Minibinder design against a response regulator receiver protein from Nitrososphaerota

The binder covers a largely helical surface of its target, a response regulator receiver protein from Nitrososphaerota. Aliphatic and aromatic side chains form the middle of this surface, and aspartates and glutamates line its edges. The 64-residue binder lays two helices across it.

Target sequence: MYNIPTAIVVDDDAETVSVFCEYLKILDVKVEGFGYNGKEAKELYVKFRPDIVFLDLVMPDYDGFYALEKIMQADPEANVVILTASHLDWYDQKRLEKMRPSKVILKPFDVDVVAELVDEHRKPLQRIRG

Starting binder: SPPMSIMEAMREAVEIAREMKAEFRAKAEAGELDEEDEEELREEIRRFMKDYMDEVRRENERAQ

Modelled complex:
Amino acid sequence: MYNIPTAIVVDDDAETVSVFCEYLKILDVKVEGFGYNGKEAKELYVKFRPDIVFLDLVMPDYDGFYALEKIMQADPEANVVILTASHLDWYDQKRLEKMRPSKVILKPFDVDVVAELVDEHRKPLQRIRG
Amino acid sequence: SPPMSIMEAMREAVEIAREMKAEFRAKAEAGELDEEDEEELREEIRRFMKDYMDEVRRENERAQ
Repeated sequence: MYNIPTAIVVDDDAETVSVFCEYLKILDVKVEGFGYNGKEAKELYVKFRPDIVFLDLVMPDYDGFYALEKIMQADPEANVVILTASHLDWYDQKRLEKMRPSKVILKPFDVDVVAELVDEHRKPLQRIRG
Repeated sequence: SPPMSIMEAMREAVEIAREMKAEFRAKAEAGELDEEDEEELREEIRRFMKDYMDEVRRENERAQ
């Protein structure tokens, strides 16, 4: 028996959110919430304090840089995994490195990499010895 | 019809994996499976997802 890792998923593309959430559920991850911009990402994080945040970087208005900053301010131990479709220029790459996300993955993501990341939070349930 | 996008392919793979889990759950409720079988299913699903998506990527590369 293993504990169930918890996650939130934030991406401005609704199809990506839908498919990614379904994939996490297949991996036995509890998706506590999803959102479509960085303001929602911060709100979801504060509400649920998930084991993992999957966060798109490029989103209109409140982007992933905004979300990452606000989440890390609320919890410096937050485990934020950045998903991005774009090659970052030097300035944005340095900005992201200073904010210290747990990992940066290019889209389309490797399903095995995601599975490994969630498994890092999958721990055997403590057995009671009588 | 046009080549399947990565997201469409992933949705299809997830549907298959969901069916695998539904079959396993039915057997587990009947008392036919145990914890070792659950771990084996999780590993089988991971292997399936990887193999399926790797094949989709290879096919998309050939179409380029």

All structures and changes in binding described here come from computer prediction rather than experiment. Each round alters the working design, meaning the best one so far, and is judged against it. Substitutions are always in the binder, and target residues are labelled as such.

Round 1, I45V/K50Y, is predicted to impair binding. The shorter valine hardly reaches target I26, which I45 rests against. Tyrosine lies against target D112 as the lysine does, but offers that acid no positive charge, and binder M10 loses touch with target V111. Either substitution could be responsible, and neither is kept.

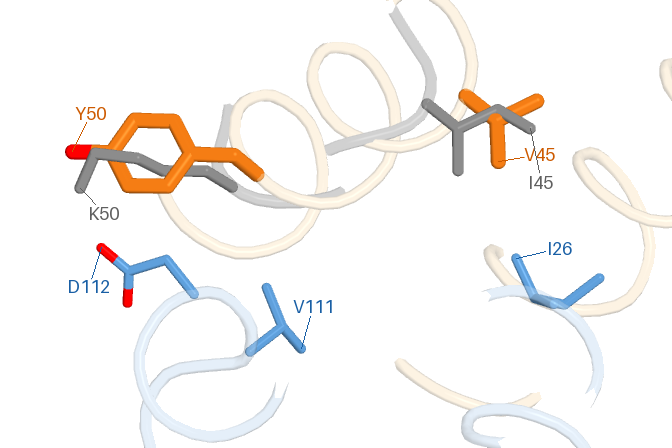
I45V/K50Y near target I26, V111 and D112, with old side chains in gray, new ones in orange and target residues in blue. Here and below, any dashes link polar atoms that lie close in one sampled model; the discussion ignores those that don't recur across predictions.

With R11Y/R18K in round 2, predicted binding is essentially unchanged. Y11 keeps the contact with target V19 but gives up a hydrogen bond to target S18. K18 preserves the salt bridge to target E22 and also meets target I26, suggesting that either basic residue can serve here. The starting binder remains the working design.

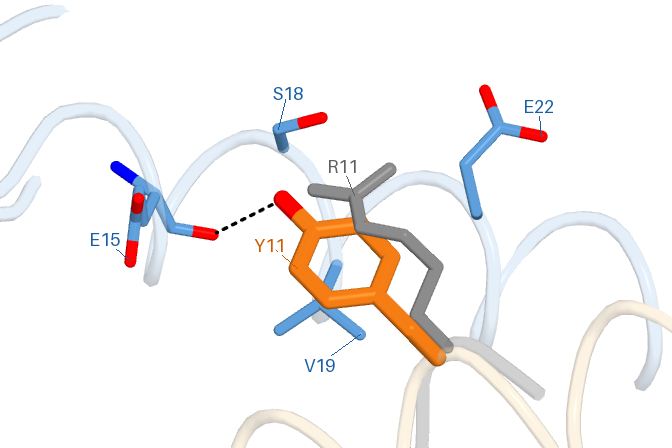
R11Y with target E15, S18, V19 and E22.

Round 3 introduces M4R/R57Y, and the modelled interaction gets stronger. Where R57 only grazes target F109, tyrosine hydrogen-bonds to that residue's backbone and leans on target P108. Aromatic rings pair well with proline, and loop position 4 has no lasting target contact before or after, so Y57 is the likelier cause, although it is not tested alone. Both substitutions carry forward.

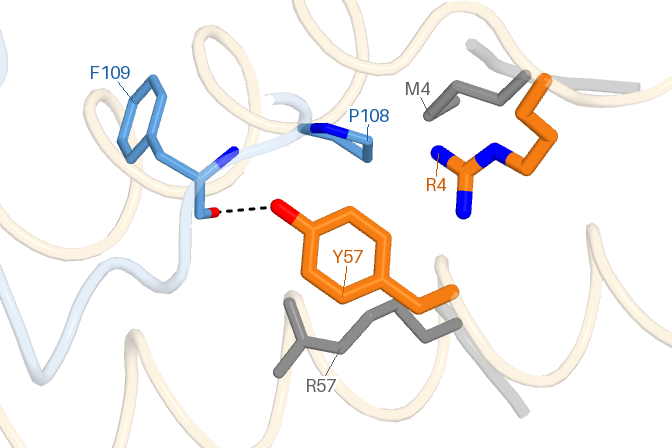
M4R/R57Y with target P108 and F109.

In round 4, E35D/I45Q is predicted to be severely damaging. The shorter aspartate loses E35's hydrogen bond to the backbone of target M1 and its salt bridge to target R127. Polar Q45 scarcely meets target I26, and binder K21 stops resting on that residue too. As in round 1, poorer hydrophobic cover of target I26 may contribute. The pair is discarded.

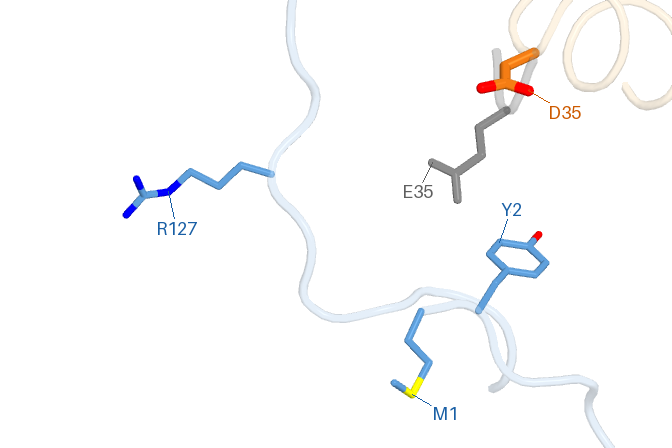
E35D with target M1, Y2 and R127.

K21Q/R42Y, in round 5, is expected to hurt. Q21 still touches target I26 and bonds to its backbone, while Y42 lies against target L27, D119 and R122, hydrogen-bonding to the latter two. However, K21 and R42 both form salt bridges with target D28, which neutral replacements cannot do. The new contacts apparently fail to make up for that, and the working design stays as it is.

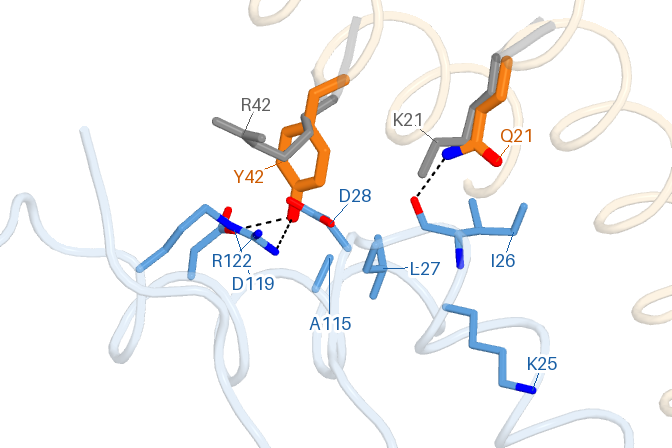
K21Q/R42Y with target I26, L27, D28, D119 and R122.

The modelled interaction gets weaker with E39R/R42I in round 6. E39 touches and hydrogen-bonds to target Y2, whereas arginine there finds no stable partner. Isoleucine at 42 removes a positive charge from beside target R122, but also removes the salt bridge to target D28. That bridge may be worth more than the repulsion costs, though the change at 39 clouds the comparison. Neither is retained.

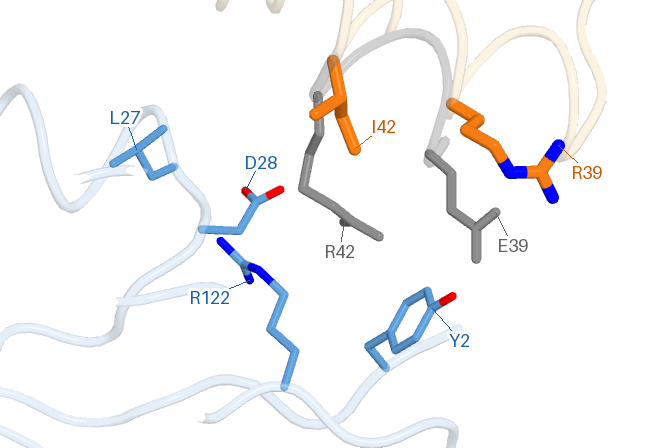
E39R/R42I with target Y2, L27, D28 and R122.

Round 7, M7L/V14I, is predicted to boost binding. The partners stay the same: target E15, T16 and V19 for position 7, and target E22, Y23 and I26 for position 14. Nearby, binder R11 trades its hydrogen bond to target S18 for a salt bridge with target E15. That pairing, or a snugger fit from isoleucine's extra carbon, could explain the gain. Both substitutions join the working design.

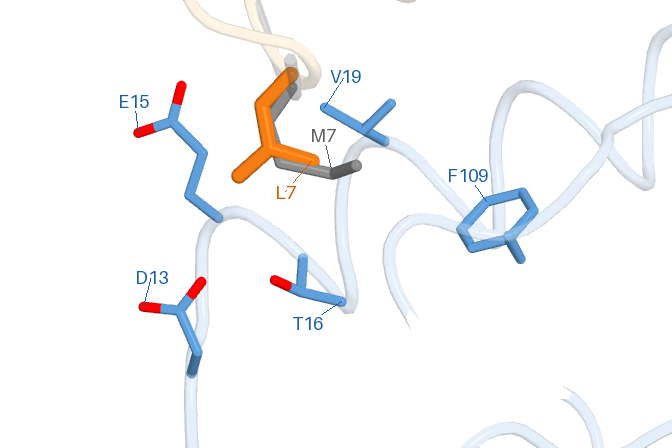
M7L with target D13, E15, T16, V19 and F109.

In round 8, L7K/E35I is predicted to be tolerated, with no net gain. Lysine leaves target V19 but forms a salt bridge with target D13 and a hydrogen bond with target T16. I35 cannot keep the hydrogen bond to the backbone of target M1. Elsewhere, binder R11 bonds to target S18 and binder K50 pairs with target D110. Gains and losses may cancel, and the pair is not adopted.

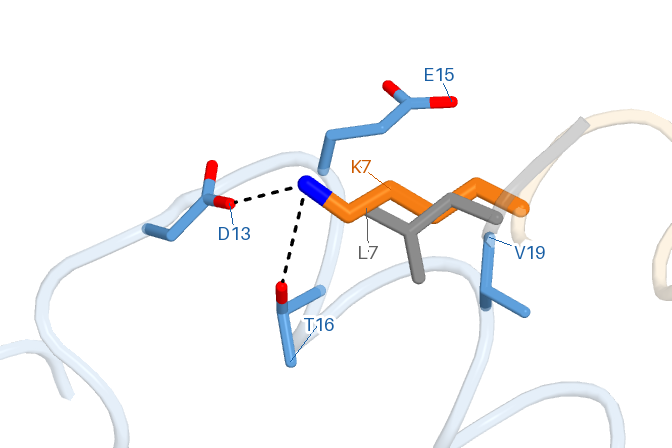
L7K with target D13, E15, T16 and V19.

Round 9 tests L7Q/R46H, which is predicted to diminish binding. Like lysine, Q7 gives up target V19 and bonds to target T16. R46 forms salt bridges with target D112, E116 and D119, while the shorter, mostly neutral histidine replaces these with a hydrogen bond to target D112. Losing a positive charge at this acidic patch is a plausible cause, though Q7 may share the blame. Both are dropped.

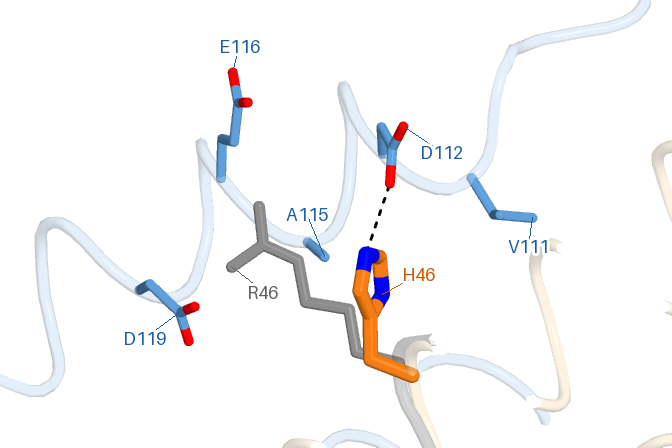
R46H with target D112, A115, E116 and D119.

L33V/E38Y, in round 10, is predicted to improve binding. Loop position 33 makes no persistent target contact with either side chain. Nor does E38, but tyrosine there lies against target D28 and hydrogen-bonds to it. Swapping an acid for a hydrogen-bond donor near an aspartate probably helps. Contacts also shift elsewhere: binder K50 pairs with target D110, and binder I6 leaves target P108. The working design takes both substitutions.

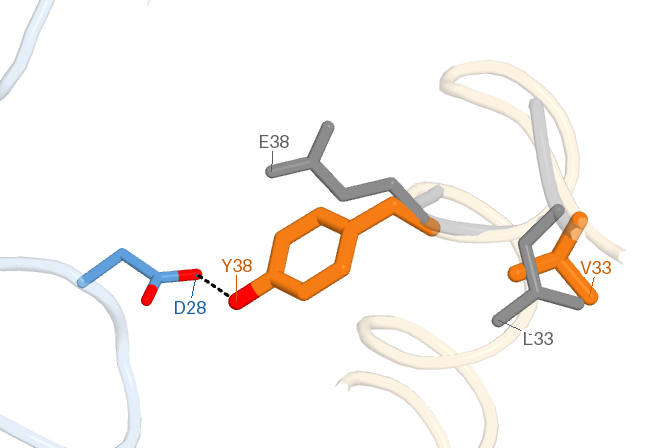
L33V/E38Y with target D28.

Round 11 brings K21Y/E39Q, and the modelled interaction weakens. Q39 still touches target Y2, and Y21 keeps its hold on target I26, but lysine's bond to the backbone of target K25 and its salt bridge to target D28 disappear. Binder Y38 and R42 also lose contacts with that aspartate, with R42 turning to target D119. K21 may therefore help organize this cluster. The pair is set aside.

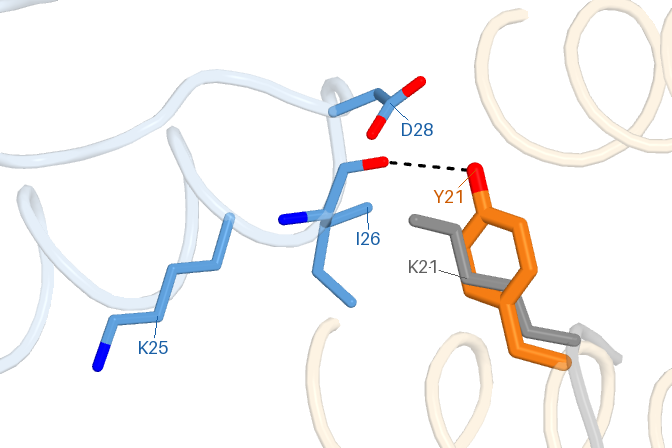
K21Y with target K25, I26 and D28.

In round 12, R42E/K50E is predicted to impair binding greatly. Salt bridges to target D28 and D110 vanish, and the new glutamates sit near target D28 and D112. Binder E35 also lets go of target M1, and binder Y38 no longer rests against target D28. Turning attraction into repulsion at separate acidic patches would account for so large a loss. Neither substitution is kept.

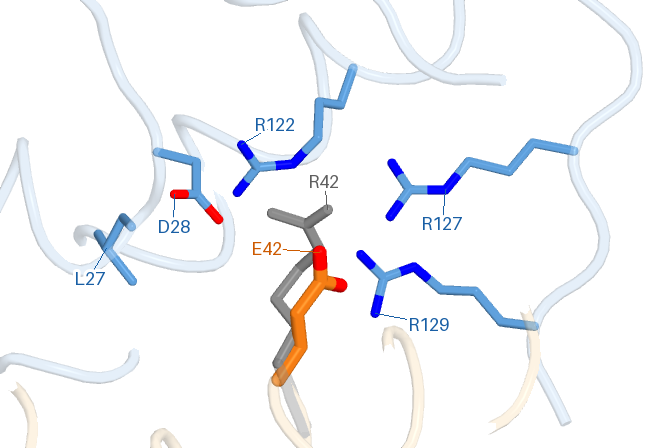
R42E with target L27, D28, R122, R127 and R129.

E35S/E39M, in round 13, is expected neither to help nor to hurt. Serine loses contact with target M1, while methionine takes over glutamate's place against target Y2. The bond to the target's N-terminus thus looks dispensable, as does negative charge at these positions. This also points to I45Q as the likelier problem in round 4. The working design is unchanged.

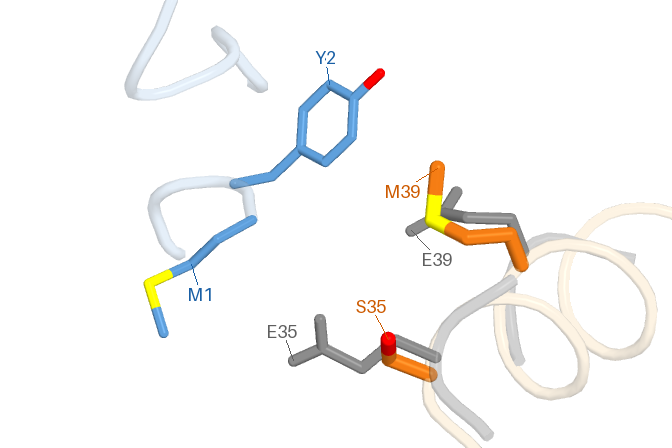
E35S/E39M with target M1 and Y2.

Round 14, M10L/K50R, leaves the modelled interaction about as strong as before. Leucine retains target V19 and F109 but not Y23. Arginine stays against target D112 without the salt bridge to target D110, and binder I6 returns to target P108. Preserving hydrophobicity at 10 and positive charge at 50 may be enough. The pair is not carried forward.

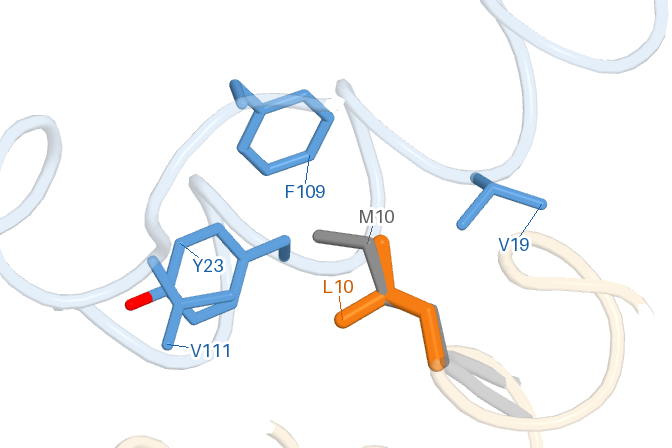
M10L with target V19, Y23, F109 and V111.

In round 15, E39Q/M49F is predicted to be tolerated without benefit. Q39 remains beside target Y2, and phenylalanine keeps methionine's contact with target Y23 while also reaching target I26. Binder I6 regains target P108, and binder K50 loses its bridge to target D110. The tolerance of E39Q here suggests that K21Y drives the loss in round 11. The working design stands.

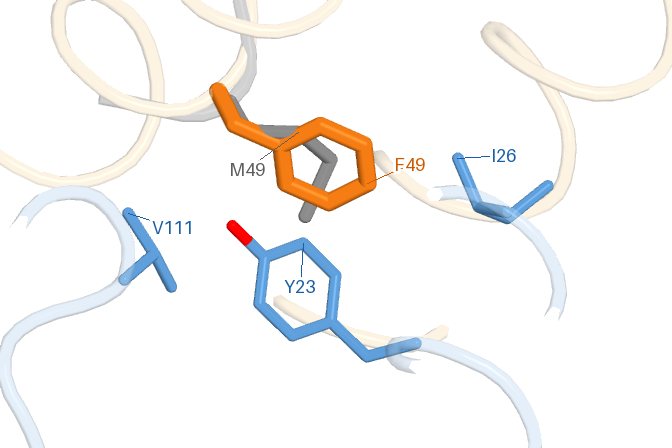
M49F with target Y23, I26 and V111.

Round 16, L7F/Y38F, is predicted to be damaging. F7 meets the same target residues as leucine. F38, lacking tyrosine's hydroxyl, loses target D28 altogether, and the links from binder E35 to target M1 and from binder K50 to target D110 also go. The hydroxyl probably anchors the ring, although a cost from the bulkier F7 cannot be excluded. Both are discarded.

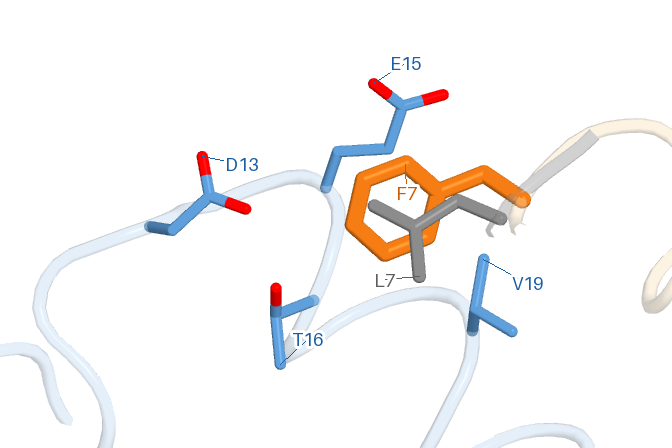
L7F with target D13, E15, T16 and V19.

The best design overall comes from round 10 and carries M4R/M7L/V14I/L33V/E38Y/R57Y. It is predicted to bind far better than the starting binder, and its interface is modelled with confidence.

Final binder: SPPRSILEAMREAIEIAREMKAEFRAKAEAGEVDEEDYEELREEIRRFMKDYMDEVYRENERAQ

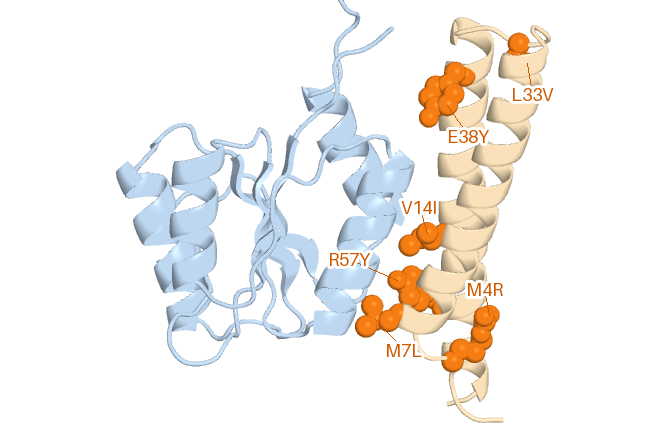
The whole final complex, with the target in pale blue, the binder in pale orange and side chains that differ from the start as orange spheres.

Against this target, the predictions favor a hydrophobic center flanked by positive charge. Binder L7, M10, I14, A17, M49 and M53 cover the patch formed by target V19, Y23, I26, F109 and V111, and isoleucine fares better at 45 than valine or glutamine in the pairs tried. Around them, basic side chains meet the target's acids: R11 with target E15, R18 with target E22, K21 and R42 with target D28, R46 with target D112 and D119, and K50 with target D110. Tyrosine appears to suit positions 38 and 57, combining close contact with a hydrogen bond to target D28 and the backbone of target F109, respectively. Binder positions 35 and 39 look more forgiving, and position 7 can accept lysine.

Because substitutions come in pairs, these individual preferences are inferences. The predictions argue against removing positive charge at binder positions 21, 42, 46 or 50, loosening the cover over target I26, or taking the hydroxyl from binder Y38, and especially against placing acids opposite the target's acidic edges.